# Mutating a nanobody against protein-L-isoaspartate O-methyltransferase

This site on an alphaproteobacterial protein-L-isoaspartate O-methyltransferase mixes hydrophobic side chains with polar and charged ones across helices, strands and loops. A binder has to cover the greasy patches without stripping water from polar groups and leaving them unpaired. The candidate is a 118-residue nanobody.

Target sequence: MSTFQKMKENMIQGQFLPGLVKDENLLNIFRKIDRETYLGNNFKHMAYSDIHIRVSNQRYFISPFSLAKILDKSEINSKDVVLLVGSGCGYESAIVSKMASTVMALEENINFFKQAETHLTNNQIDNVMNINGSFLRGCKKYSPYDIIIILGSLEKPSEDLLNQLSDNGKLLVCENYEDNLDESKLFMYTKIKKKILREYVCDLNMPKLTFNIKKQTTFNLES

Starting nanobody: QVQLVESGGGLVQPGGSLRLSCVDSRSISNTVSYNWYRQAPGKERELVAALIEYGIPFYADSVKGRFTISRDNAKNTVYLQMRDLKPEDTAVYYCNLITKGSYYSDPWGQGTQVTVSS

This is the structural model for those sequences.
Amino acid sequence: MSTFQKMKENMIQGQFLPGLVKDENLLNIFRKIDRETYLGNNFKHMAYSDIHIRVSNQRYFISPFSLAKILDKSEINSKDVVLLVGSGCGYESAIVSKMASTVMALEENINFFKQAETHLTNNQIDNVMNINGSFLRGCKKYSPYDIIIILGSLEKPSEDLLNQLSDNGKLLVCENYEDNLDESKLFMYTKIKKKILREYVCDLNMPKLTFNIKKQTTFNLES
Amino acid sequence: QVQLVESGGGLVQPGGSLRLSCVDSRSISNTVSYNWYRQAPGKERELVAALIEYGIPFYADSVKGRFTISRDNAKNTVYLQMRDLKPEDTAVYYCNLITKGSYYSDPWGQGTQVTVSS
């Protein structure tokens, strides 16, 4: 058993099962996708650790357990069209591609967007559409979505994202409050008869998903 | 405040051995990995070895089979045992630790110089 295969099994046994992520179909998807192939060489050793990996000054690669918990609560089925907001380098897209009919992967950062295209092509994943665009605006062109997943924390989801839900569609987001940036809670927003119902799901700490209000990346001038 | 002190570097001939030490001034219970990185002149810092959850060692391909990472919990010390050293191992070696809630393990130490030359 390779070192990465040992780490992956430790993730299942030490994080998922104790954290009550036990659905065998979901566990098998995580076993089949090699998370380390979505990380640079300096991060690969932490691929299966229960941490959020800071991959740039303003971006985290979310922990395996946080993703698994959100997906366990999402009730994605094989006919769903799923929007991922903050899809990063393509790992979460690869996981969800095995659960859903189609994945729309929205990423603001052009470098992460390009990396995701390469990673997904190299892994022969063909039901993900990568979209370079604003997190706040979603992607109306391909709406509505049965499931929207925000891959980070926000104060609240934007009205544009909620308006892009199909009837009976669900949006999952971790919400954090300004005075405690490291604590967040998972909420589910459900559209029922044009009304939005918001429900607390569980405590789940997620790094803030930061976004560029003016599609400019001037903050990278020093790196 | 976590302070990391690297030691054990020096000048060694090709084929020689060194053991680097990294002392953590406090035991951090939420540590997920202990890491050794190196940086040669004009190159980016690269991971050399790590000790991750459940005591699993991880090695870069360039050092696998020659380097061994270990920890002495009683001394709050992480070791890098380097054997069969080669000129390409010449670098400043840094240790750090990664804790839950942050990947950037501040602080980085000043490092310890390893020079492999005849």

All structures and mutational effects here come from computation, not from experiment. Residues are numbered sequentially along each chain, without an antibody numbering scheme, and every mutation is in the binder.

In the starting model, the binder's three recognition loops, CDR1, CDR2 and CDR3, all meet the target, and its framework rests against target Asn42. Each variant is made from the best design so far.

## 1. p.Ile52Val

Shortening CDR2 residue Ile52 to valine is predicted to be neutral. Isoleucine lies against target Met7, whereas valine meets target His45, and binder Ile56 takes up the contact with the methionine. This exchange may compensate for the lost carbon. The starting design is retained.

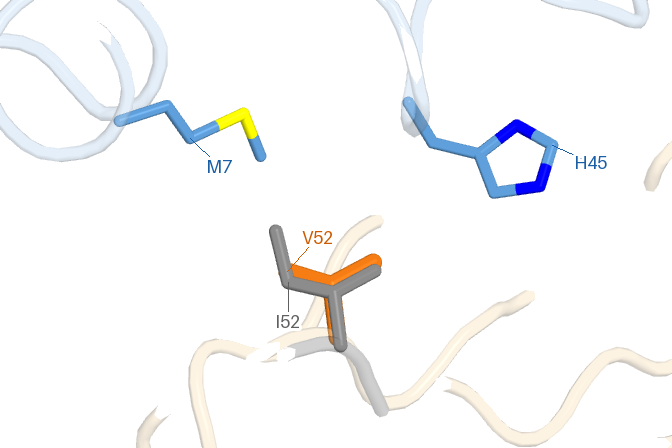
The p.Ile52Val site beside target Met7 and His45, with the old side chain gray, the new one orange and target residues blue. In every panel, a dashed line is a polar contact in that particular model; the text counts only contacts that most of the models share.

## 2. p.Ser33Pro/p.Ile98Phe

With proline at CDR1 position 33 and phenylalanine at CDR3 position 98, predicted affinity stays about level. Binder Ser33 only grazes target His45 and Met46, while proline sits against target Met46 and Ile51. Phenylalanine keeps the isoleucine's contact with target Met46 and also reaches Ile51. Binder Glu53 gains a hydrogen bond to the backbone of target Asp50. The added contacts bring no evident advantage, and neither mutation is kept.

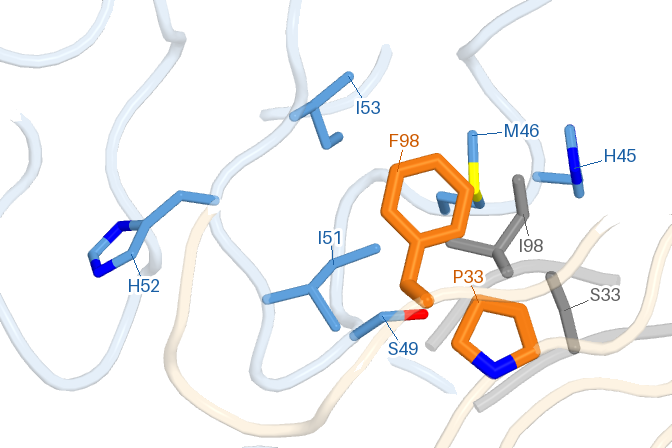
The p.Ser33Pro/p.Ile98Phe pair near target His45, Met46 and Ile51.

## 3. p.Thr99Asp

Aspartate in place of CDR3 Thr99 is expected to bind about equally well. Either residue merely brushes target Ile51, so the new charge probably stays in water. Binder Tyr104 gains a backbone-to-backbone hydrogen bond with target His52 and packing against target Ile53, without predicted benefit. Threonine stays.

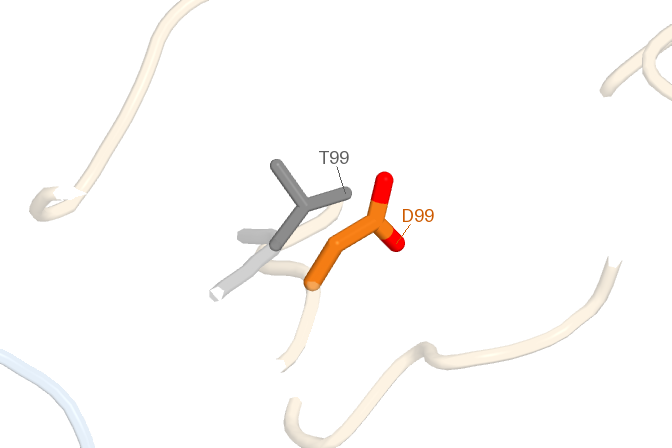
A close view of p.Thr99Asp, with no target residue near enough to draw.

## 4. p.Tyr104Gly/p.Ser105Gln

This double mutation in CDR3 is predicted to bind more tightly. Binder Tyr104 only skims target Arg54, and the glycine replacing it has no steady contact. Next door, where serine had no steady partner, glutamine lies against target Arg54 and hydrogen-bonds to it. Binder Tyr103 also reaches target Leu181.

Glutamine's longer side chain plausibly brings an amide within bonding range, and glycine may help the loop adjust, but their contributions are not separated. Both are carried forward in the new best design so far.

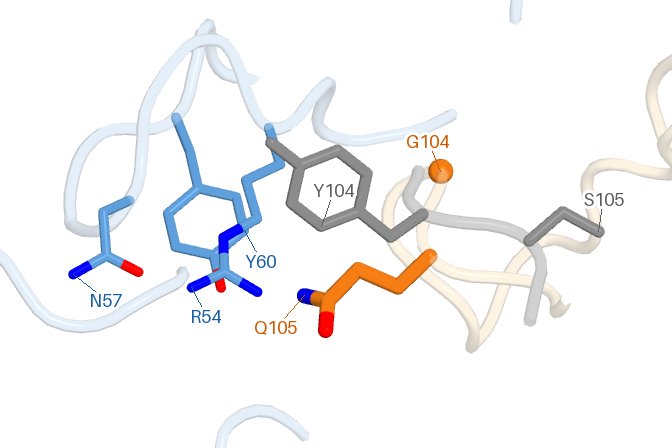
The p.Tyr104Gly/p.Ser105Gln pair with target Arg54, Asn57 and Tyr60.

## 5. p.Phe58Tyr

Adding a hydroxyl to CDR2 Phe58 leaves predicted affinity essentially unchanged. Phenylalanine contacts target Phe4, Met7 and His45; tyrosine keeps the target's rings but loses the methionine. Binder Tyr103 also leaves target Leu181. The patch appears to accept either aromatic residue, and the mutation is not adopted here.

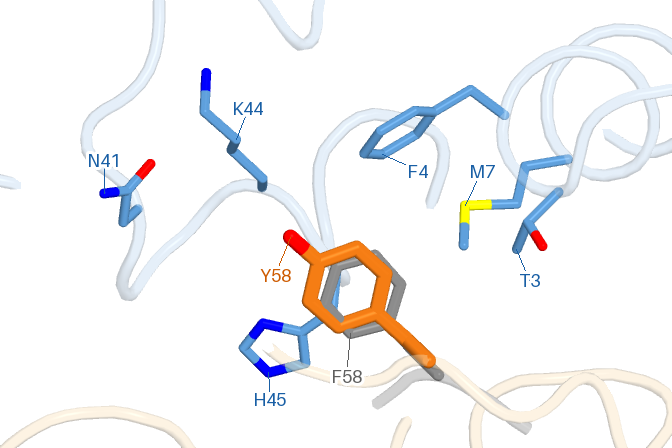
The p.Phe58Tyr site among target Phe4, Met7, Lys44 and His45.

## 6. p.Pro57Gly/p.Thr99Pro

Removing a proline from CDR2 and adding one to CDR3 is predicted to be neutral. Binder position 57 grazes target Thr3 before and after, while position 99 goes from no steady contact to a light touch on target Ile51. Binder Tyr103 trades target Leu181 for Pro207. Both mutated sites are peripheral, which may explain the tolerance. The pair is set aside.

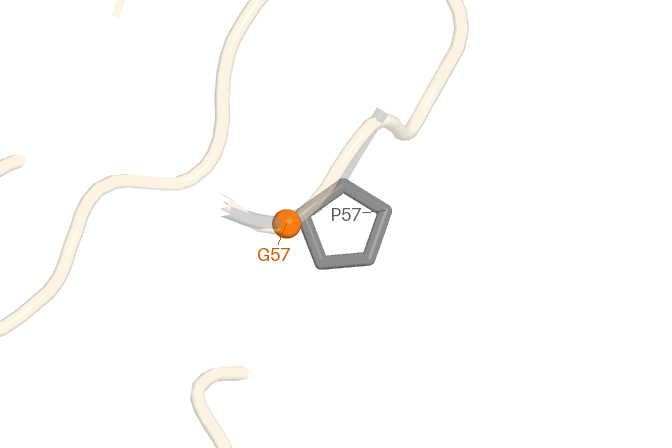
A close view of p.Pro57Gly, with no target residue within drawing range.

## 7. p.Asn35Thr

Predicted affinity falls when CDR1 Asn35 becomes threonine. Both residues hydrogen-bond to target His45, and threonine packs against it as well. Elsewhere, binder Tyr37 gains a hydrogen bond to the backbone of target Asn42, and binder Tyr103 loses target Leu181. That loss also occurs in neutral variants, so the contacts do not explain the decline. Asparagine is retained.

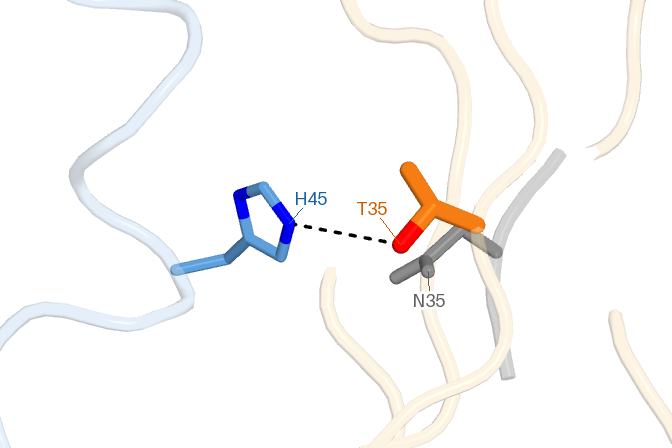
The p.Asn35Thr site next to target His45.

## 8. p.Phe58His/p.Lys100Asp

With histidine at position 58 and aspartate at CDR3 position 100, the nanobody is expected to be a far weaker binder. Beforehand, binder Phe58 covers target Phe4, Met7 and His45, and binder Lys100 forms a salt bridge with target Asp50. The variant cannot be placed reliably on the target, so its contacts are unknown. Repulsion between aspartates and a smaller, more polar ring on a hydrophobic patch are both plausible causes. Neither mutation is kept.

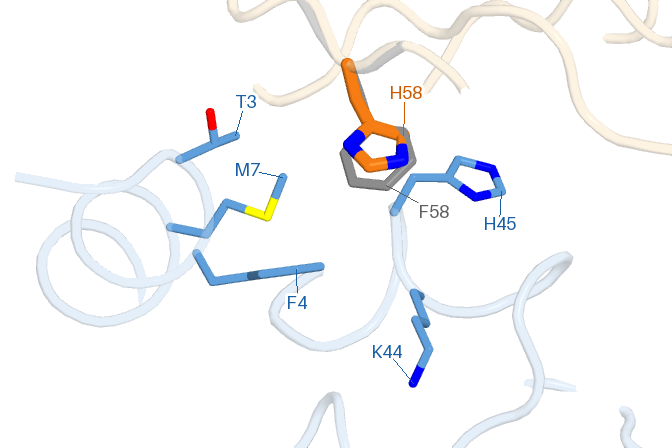
The p.Phe58His mutation, laid onto the earlier design's pose, near target Phe4, Met7 and His45.

## 9. p.Ile56Lys/p.Ile98Arg

Swapping these CDR2 and CDR3 isoleucines for cationic residues is predicted to be deleterious. Binder Ile56 lightly touches target Thr3, Lys6 and Asn10, whereas lysine finds no steady partner. Arginine at 98 preserves the packing on target Met46. Binder Glu53 loses target Ser49, although binder Tyr37 gains a hydrogen bond to the target Asn42 backbone and binder Tyr103 meets target Pro207.

Positive charge may be unwelcome near target Lys6 or against hydrophobic Met46, but either mutation could be responsible. Both are dropped.

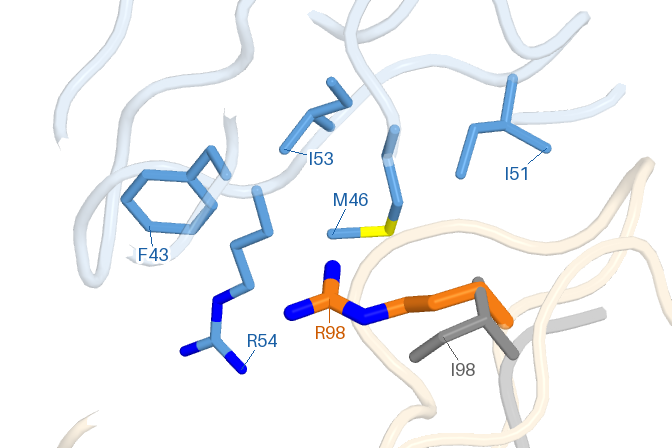
The p.Ile98Arg site with target Phe43, Met46, Ile51 and Arg54.

## 10. p.Tyr54His/p.Phe58Arg

Predicted affinity falls steeply with this CDR2 pair. In the best design so far, binder Tyr54 rests on target Asn10, and binder Phe58 on target Phe4, Met7 and His45. The variant's binding geometry is too uncertain to assign contacts. A flexible, charged arginine is probably a poor substitute for the phenyl ring, though the histidine may share the blame. The variant is discarded.

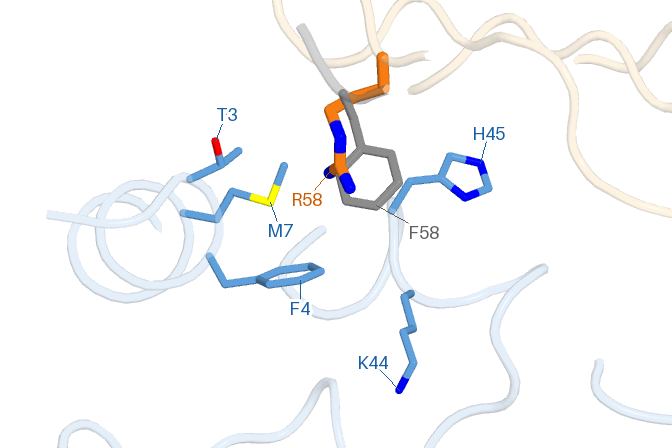
The p.Phe58Arg site near target Phe4, Met7, Lys44 and His45.

## 11. p.Glu53Thr/p.Lys100Met

Neutralizing CDR2 Glu53 and CDR3 Lys100 gives a variant predicted to bind much more weakly. Glutamate lies against target Ser49, but threonine has no steady contact. Methionine, roughly lysine's length but uncharged, gives up the salt bridge to target Asp50 and only brushes target Ile51. The lost ion pair is a likely cause, although this variant does not isolate it. Both original residues stay.

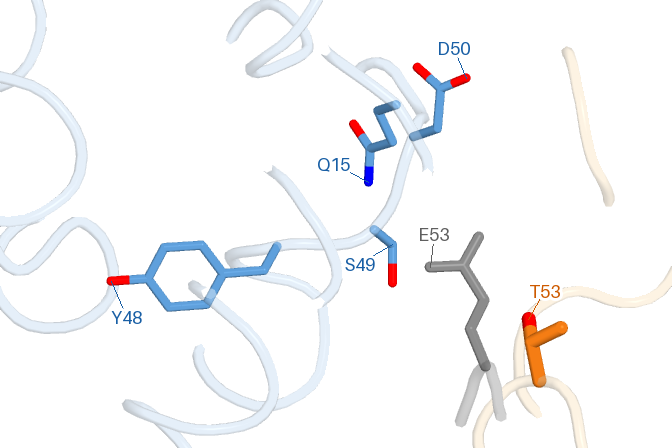
The p.Glu53Thr site with target Gln15, Tyr48, Ser49 and Asp50.

## 12. p.Ile52Val/p.Phe58Tyr

When these two CDR2 mutations are combined, predicted affinity rises. Their partners are unchanged: binder position 52 contacts target Met7 and His45, and position 58 contacts those residues and target Phe4. The gains lie elsewhere. Binder Ile56 packs against target Met7, binder Tyr103 hydrogen-bonds to target Asp182, and binder Gln105 bonds to the backbone of target Arg54.

Each mutation alone is predicted to be neutral, although valine was tried before CDR3 changed. The smaller residue may make room for the larger one and let the interface settle. This becomes the best design so far.

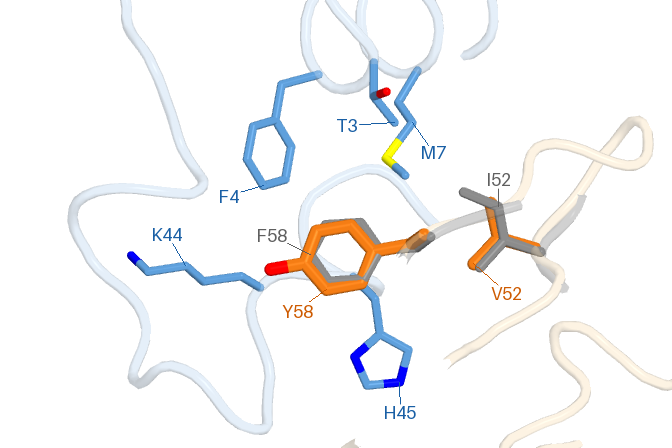
The p.Ile52Val/p.Phe58Tyr pair beside target Phe4, Met7 and His45.

## 13. p.Lys100Thr

Threonine at CDR3 position 100 is predicted to be strongly deleterious. Lysine runs along target Asp50 and Ile51 and pairs its charge with the aspartate; short, neutral threonine only grazes the isoleucine. Hydrogen bonds also disappear between binder Glu53 and the target Asp50 backbone, and from binder Tyr103 to target Asp182 and the Arg54 backbone. This single mutation isolates the lysine's importance and suggests that its salt bridge helps seat both loops. Lysine is retained.

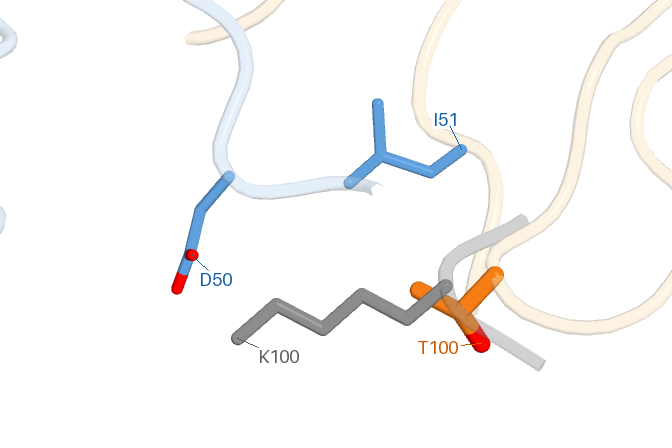
The p.Lys100Thr site facing target Asp50 and Ile51.

## 14. p.Tyr58Ile

Replacing CDR2 Tyr58 with isoleucine is expected to give a weaker binder. Isoleucine still meets target Met7 and His45 but no longer reaches Phe4. Binder Tyr103 and Gln105 lose their hydrogen bonds to the target Arg54 backbone, while binder Tyr37 gains packing on target Asn42 and a bond to its backbone. Hydrophobicity alone seems insufficient without a ring's reach and flat face. Tyrosine stays.

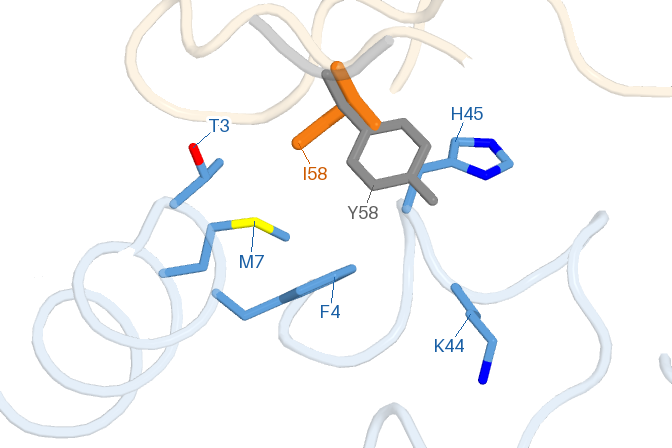
The p.Tyr58Ile site among target Phe4, Met7 and His45.

## 15. p.Asp106Gly

Glycine in place of CDR3 Asp106 is predicted to be beneficial. Neither residue has a steady target contact, and the gain is in the framework, where binder Tyr37 packs against target Asn42. The contacts offer no direct explanation; removing a charge or freeing the backbone may act indirectly. The mutation joins the best design so far.

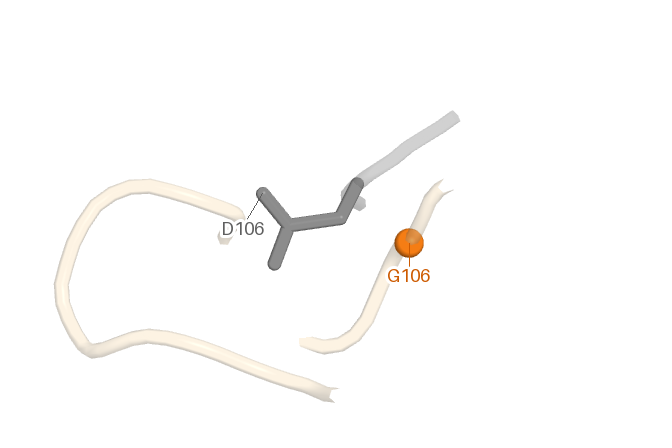
A close view of p.Asp106Gly, with no target residue close enough to show.

## 16. p.Val52Ile/p.Tyr58Ser

Restoring isoleucine at 52 while placing serine at 58 makes predicted affinity fall sharply. Binder position 52 keeps target Met7 and His45. Serine, however, only skims target His45, whereas tyrosine also covers Phe4 and Met7. Binder Glu53 loses its hydrogen bonds to target Ser49 and the Asp50 backbone. Loss of the ring is the likelier cause, given variant 14, but the reversion may contribute. The pair is rejected.

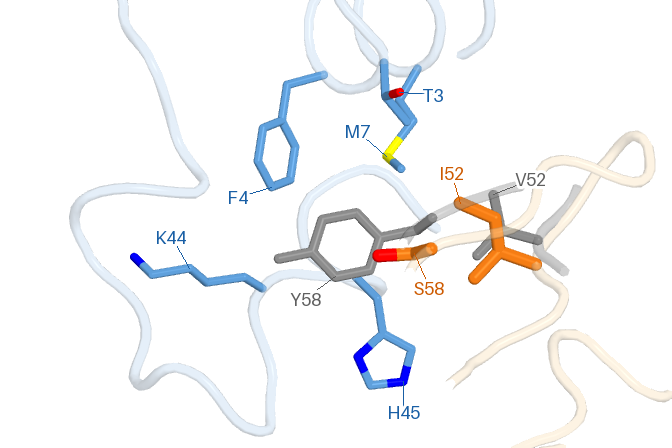
The p.Val52Ile/p.Tyr58Ser pair near target Phe4, Met7 and His45.

## The final design

The overall best is variant 15, which carries p.Ile52Val/p.Phe58Tyr/p.Tyr104Gly/p.Ser105Gln/p.Asp106Gly. It is predicted to bind far more tightly than the starting nanobody, with moderate confidence in the modelled interface.

Final sequence: QVQLVESGGGLVQPGGSLRLSCVDSRSISNTVSYNWYRQAPGKERELVAALVEYGIPYYADSVKGRFTISRDNAKNTVYLQMRDLKPEDTAVYYCNLITKGSYGQGPWGQGTQVTVSS

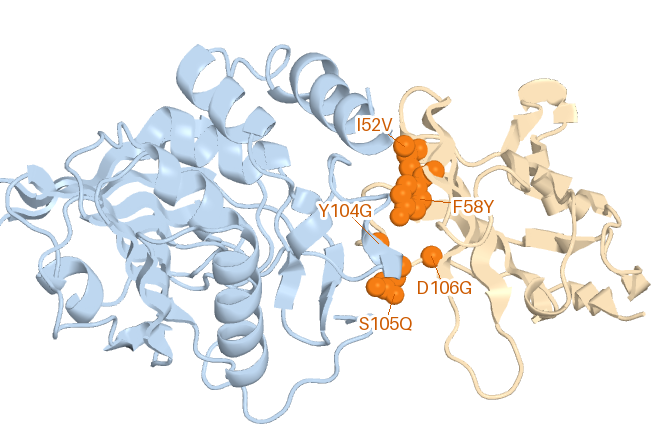
The final complex, with the target pale blue, the binder pale orange and side chains that differ from the start as orange spheres.

## What this target wants from a binder

The predictions favor lysine at binder position 100, long and charged enough to pair with target Asp50, and phenylalanine or tyrosine at 58 to span target Phe4, Met7 and His45. Tyrosine does best alongside valine at 52. In CDR3, they favor glutamine at 105, hydrogen-bonding to target Arg54, with glycines on either side.

Around these positions, binder Asn35 is preferred over threonine at target His45. The model also retains binder Glu53 at target Ser49 and Asp50, hydrophobic binder Ile56 and Ile98 at target Met7 and Met46, binder Tyr103 along target Arg54, and the framework at target Asn42, though their individual contributions are untested.

The predictions argue against removing or reversing the charge at binder position 100, placing small, aliphatic or charged residues at 58, and making 56 and 98 cationic together. Extra contacts alone do not reliably raise predicted affinity; the favored designs keep the salt bridge and the aromatic ring while adjusting the residues around them.